User: What chemical problem does this site on the probable RNA polymerase sigma-H factor from Lentisphaera pose for a minibinder?

Model: The mostly helical surface mixes aromatic and aliphatic side chains with acidic and polar ones, so a binder must cover greasy patches while satisfying hydrogen-bonding groups nearby. All structures and outcomes here are computed, and none is confirmed by experiment.

User: These are the sequences, and every substitution is in the binder.

Target: MFTTRRTLLQKLNMGSQVAWDDFDQTYRKLILLRGRDRGLSNDELDDLVQIVLINIFKSNSIFKYDGSKGRFRDYLKTIIDRRSFDLIRKRKNALESLNELGDKGIVLSSDDHEVAEKHWEEEWQKHLLEQAIEYISAEVQPQSITIFRMLAQDHMAPEQVAEELDINVDAVYVVKHRMMKRIKPVLKQLDN

Starting binder: MSSEELIKKLFSLADEIKEYSEAGDKKGVKETLKEIEETYSEIPENAQFPFYFLLYLRLKKEYS

What does lysine 8 to glutamate do? The lysine rests against the target's Phe63.

Model: It is predicted to be neutral and is not kept. Glu8 has no steady target contact, suggesting the lysine's contribution is small.

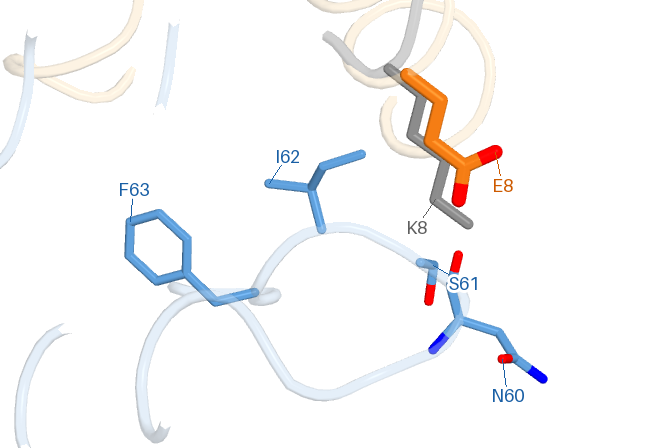
Lysine 8 to glutamate near target Ile62 and Phe63, with old side chains gray, new ones orange and target residues blue. These views use one predicted model apiece and draw its polar contacts as dashes; the text counts only contacts that most of the models share.

User: And lysine 8 to serine with phenylalanine 49 to asparagine? Phe49 lies along the target's Tyr65, Asp66 and Gly67.

Model: Predicted binding is weaker. The binder sits differently, with Ser8 free and Asn49 grazing target Met180. Losing the ring may unseat it, though that substitution is not isolated.

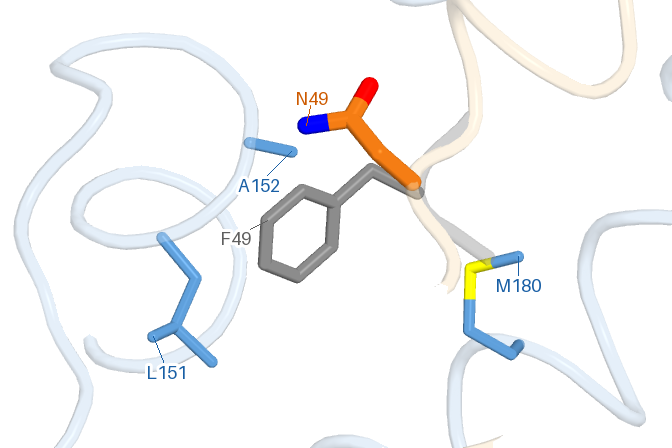
Phenylalanine 49 to asparagine near target Met180, with the old binder laid onto the new pose.

User: What about aspartate 15 to lysine with lysine 18 to alanine? Both touch target Val18, and Asp15 hydrogen-bonds to target Ser16 and the backbone of Gln17 and Val18.

Model: The pair greatly underperforms in silico, with no reliable placement. Lysine cannot accept hydrogen bonds as a carboxylate does, which may contribute.

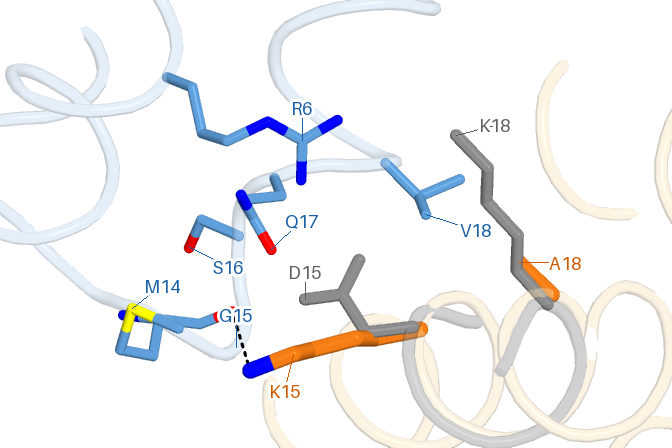
Aspartate 15 to lysine and lysine 18 to alanine near target Ser16, Gln17 and Val18.

User: Next, alanine 14 to isoleucine with phenylalanine 53 to tyrosine? Ala14 meets target Val18; Phe53 meets target Gln189 and Leu190.

Model: Predicted binding is much weaker, and the binder's position becomes uncertain. Either the added bulk or the hydroxyl could be responsible.

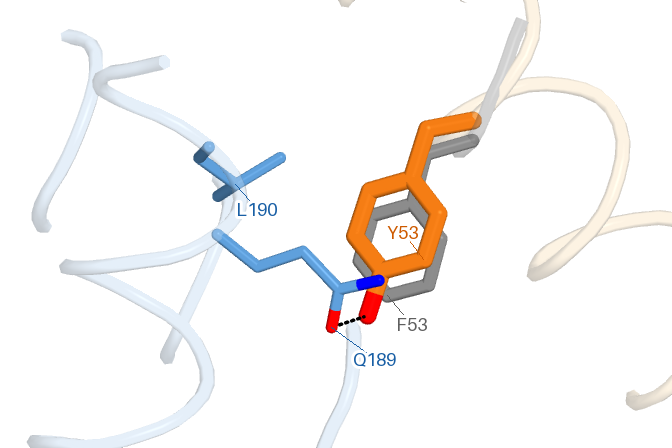
Phenylalanine 53 to tyrosine beside target Gln189 and Leu190.

User: How does alanine 14 to leucine fare alone, at that same Val18 contact?

Model: It is predicted to be deleterious. Leu14 still reaches target Val18, but the binder's Asp15 no longer nestles against it, hinting at crowding.

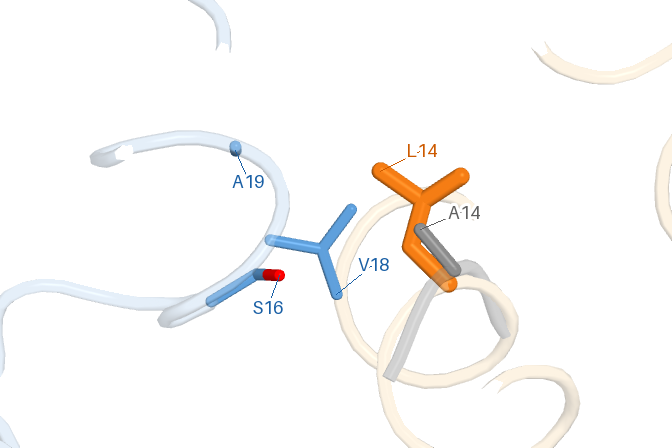
Alanine 14 to leucine near target Ser16, Val18 and Ala19.

User: And alanine 14 to lysine with arginine 58 to asparagine? Arg58 forms a salt bridge with target Asp22 and hydrogen-bonds to target Thr26 and Gln131.

Model: This underperforms badly in silico and yields no trustworthy arrangement. Asparagine lacks arginine's reach and charge, while lysine may crowd position 14.

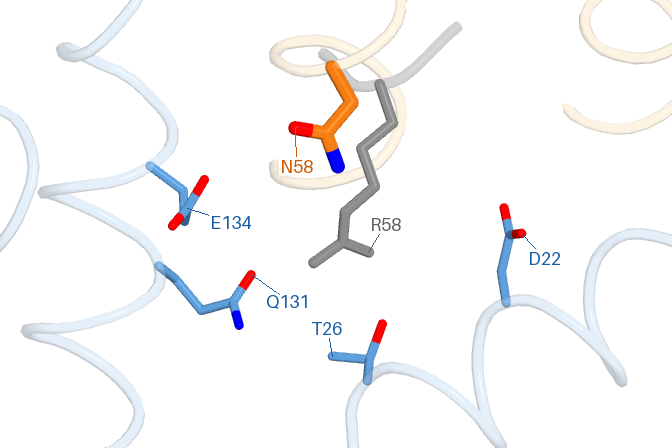
Arginine 58 to asparagine near target Asp22, Thr26 and Gln131.

User: What of phenylalanine 11 to isoleucine with arginine 58 to glutamate? Phe11 contacts the target's Ser16, Ala19, Phe57, Ile62 and Phe63.

Model: The pair is predicted to be strongly deleterious, leaving the complex ill-defined. Glutamate might repel target Asp22, and isoleucine might underfill the ring's space.

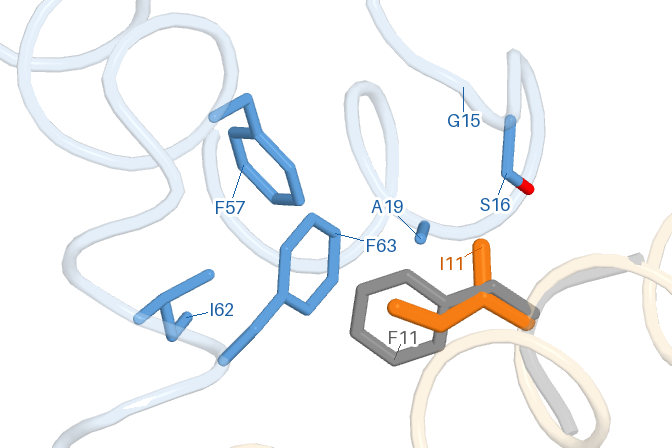
Phenylalanine 11 to isoleucine among target Ala19, Phe57, Ile62 and Phe63.

User: Then phenylalanine 53 to tryptophan with leucine 54 to phenylalanine? Both touch target Leu190, and Leu54 also meets target Gln131.

Model: Predicted binding is weaker. Both keep their partners and Phe54 adds target Thr26, but the binder's Asp15 loses its hydrogen bond to target Ser16. The larger rings may shift the binder.

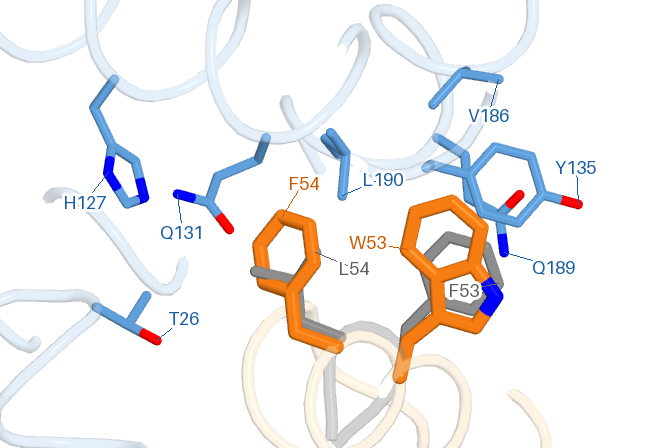
Phenylalanine 53 to tryptophan and leucine 54 to phenylalanine near target Thr26, Gln131 and Leu190.

User: What about aspartate 15 to leucine, at the hydrogen-bonding position, with leucine 57 to valine? Leu57 leans on target Tyr135.

Model: This step underperforms in silico. Val57 retains Tyr135, and Leu15 touches target Met14 and Val18. The aspartate's hydrogen bonds vanish, as does the one from the binder's Phe11 backbone to target Ser16, and greasy contact apparently fails to compensate.

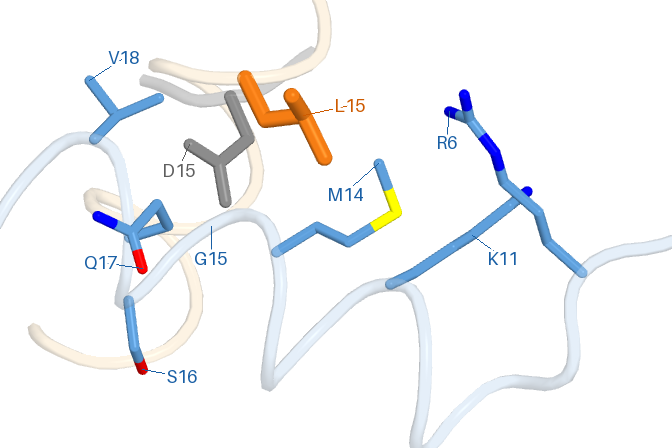
Aspartate 15 to leucine near target Met14, Ser16 and Val18.

User: And leucine 55 to alanine? The leucine sits against target Asp22.

Model: Predicted binding weakens. Ala55 only brushes Asp22, and the binder's Phe11, Lys18 and Arg58 lose some packing, so bulk here probably supports the surrounding interface.

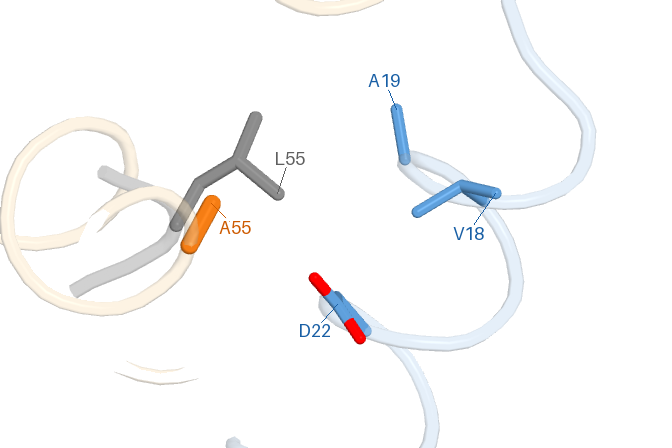
Leucine 55 to alanine near target Val18, Ala19 and Asp22.

User: What about lysine 61 to methionine? The lysine skims target Glu134 and Ser137.

Model: It is predicted to be neutral, so the starting binder remains the best design so far. Met61 only grazes target Glu134, Tyr135 and Ala138, consistent with a peripheral position.

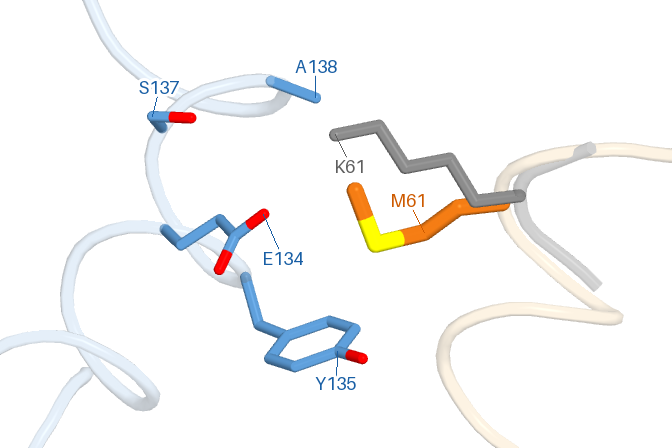
Lysine 61 to methionine near target Glu134, Tyr135, Ser137 and Ala138.

User: And glutamate 4 to aspartate with aspartate 15 to serine? Glu4 touches target Phe63, while Asp15 bonds to target Ser16 and the adjoining backbone.

Model: Predicted binding is far weaker, with no dependable docking. Serine may be too short to replace the carboxylate, though Asp4 could share the blame.

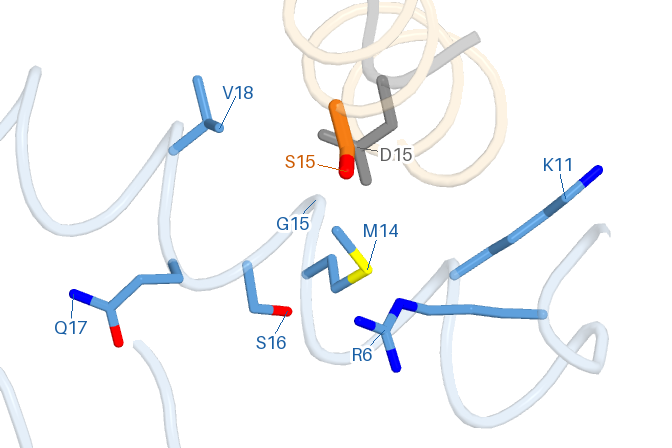
Aspartate 15 to serine near target Ser16, Gln17 and Val18.

User: How about leucine 57 to isoleucine, against target Tyr135?

Model: It outperforms in silico and becomes the best design so far. Ile57 keeps Tyr135, which the binder's Phe53 now also reaches, and the binder's Phe51 gains target Phe57. Different branching at equal size may let neighbors settle closer.

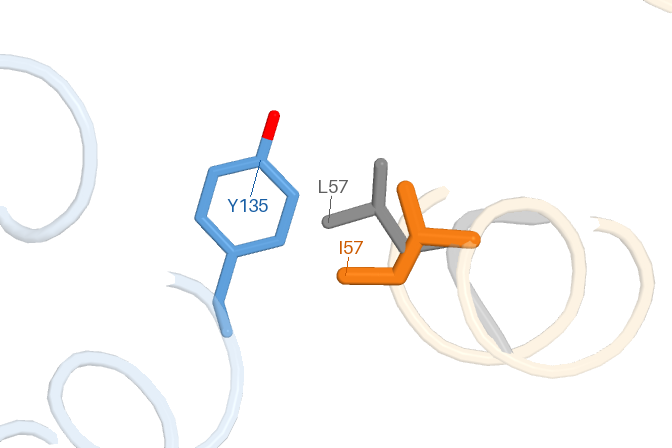
Leucine 57 to isoleucine beside target Tyr135.

User: From there, glutamine 48 to phenylalanine with isoleucine 57 to valine? Gln48 has a backbone hydrogen bond with target Gln189, and Ile57 contacts target Tyr135.

Model: The pair is predicted to be deleterious, so Ile57 stays. Phe48 merely brushes target Tyr65, the Gln189 bond disappears, and the binder's Phe49 loses target Gly67. Val57 still meets Tyr135, so either a disturbed loop or the smaller side chain could matter.

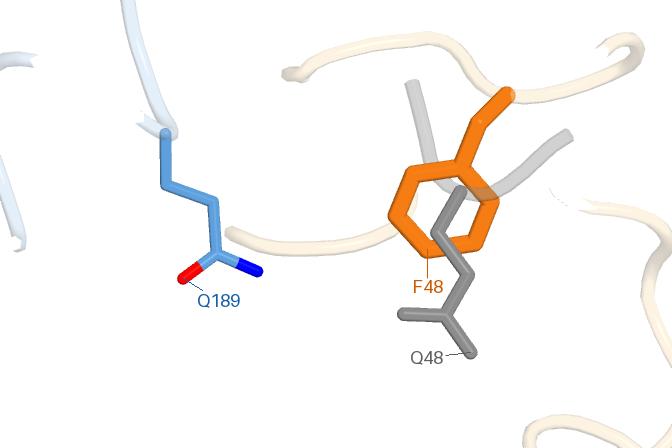
Glutamine 48 to phenylalanine near target Gln189.

User: What about phenylalanine 53 to isoleucine with leucine 55 to phenylalanine? Phe53 now touches target Tyr135, Gln189 and Leu190; Leu55 touches target Asp22.

Model: Predicted binding is stronger, and both carry forward into the best design so far. Ile53 keeps the same partners, while Phe55 extends to target Val18 and Ala19, although the binder's Phe51 loses target Ala19 and Phe57. Wider coverage by Phe55 is a plausible reason, but neither substitution is isolated.

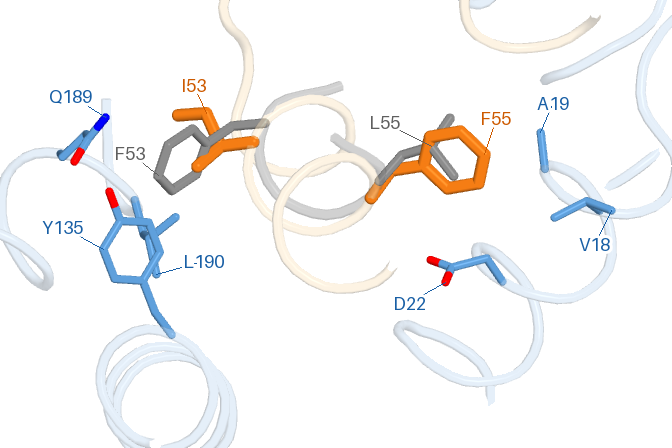
Phenylalanine 53 to isoleucine and leucine 55 to phenylalanine near target Val18, Ala19, Asp22, Tyr135 and Leu190.

User: And lysine 18 to isoleucine? The lysine lies against target Val18.

Model: It underperforms sharply in silico and is dropped. Ile18 still touches Val18, while the binder's Asp15 loses its packing there and Lys8 loses target Asn60. These modest shifts do not explain so large a decline.

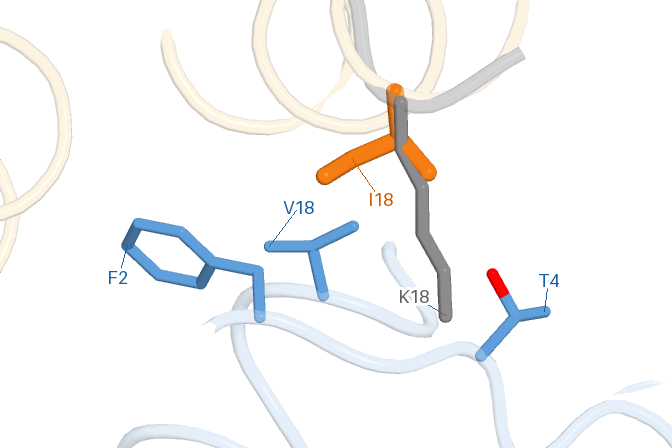
Lysine 18 to isoleucine near target Phe2, Thr4 and Val18.

User: Which design is best overall?

Model: The one combining leucine 57 to isoleucine, phenylalanine 53 to isoleucine and leucine 55 to phenylalanine. Its interface is confidently modelled, and predicted binding is far stronger than at the start.

Final binder: MSSEELIKKLFSLADEIKEYSEAGDKKGVKETLKEIEETYSEIPENAQFPFYILFYIRLKKEYS

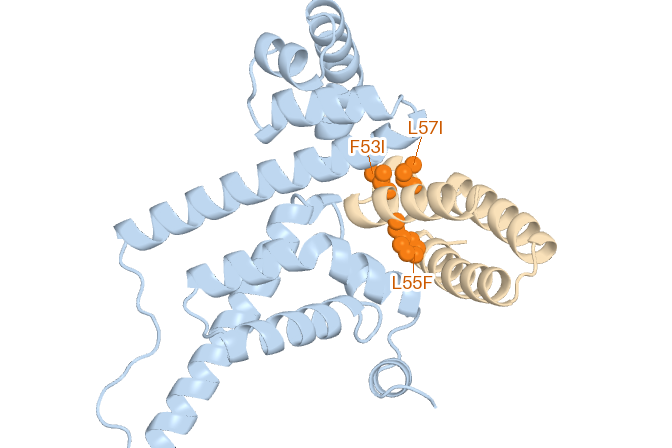
The final complex, with the target pale blue, the binder pale orange and side chains differing from the start as orange spheres.

User: So what does this target want from a binder?

Model: The predictions favor well-fitted hydrophobic side chains alongside specific polar anchors. On the binder's first helix, that means aromatic Phe11 against target Ala19 and Phe63, small Ala14 and long Lys18 beside target Val18, and Asp15 bonding to target Ser16 and the adjoining backbone. In the loop, Phe49 covers target Tyr65.

On the third helix, Phe51 and Tyr52 meet target Ile62, aliphatic Ile53 and Leu54 meet target Leu190, and Ile57 meets target Tyr135. Bulky Phe55 spans target Val18, Ala19 and Asp22, while Arg58 forms salt bridges with target Asp22 and Glu134. Binder positions 8 and 61 appear more tolerant.

The predictions disfavor enlarging Ala14, shrinking position 55 and placing isoleucine at 18. On evidence from paired substitutions only, they also argue against replacing Phe11, Asp15, Phe49 or Arg58, and against larger rings at 53 and 54.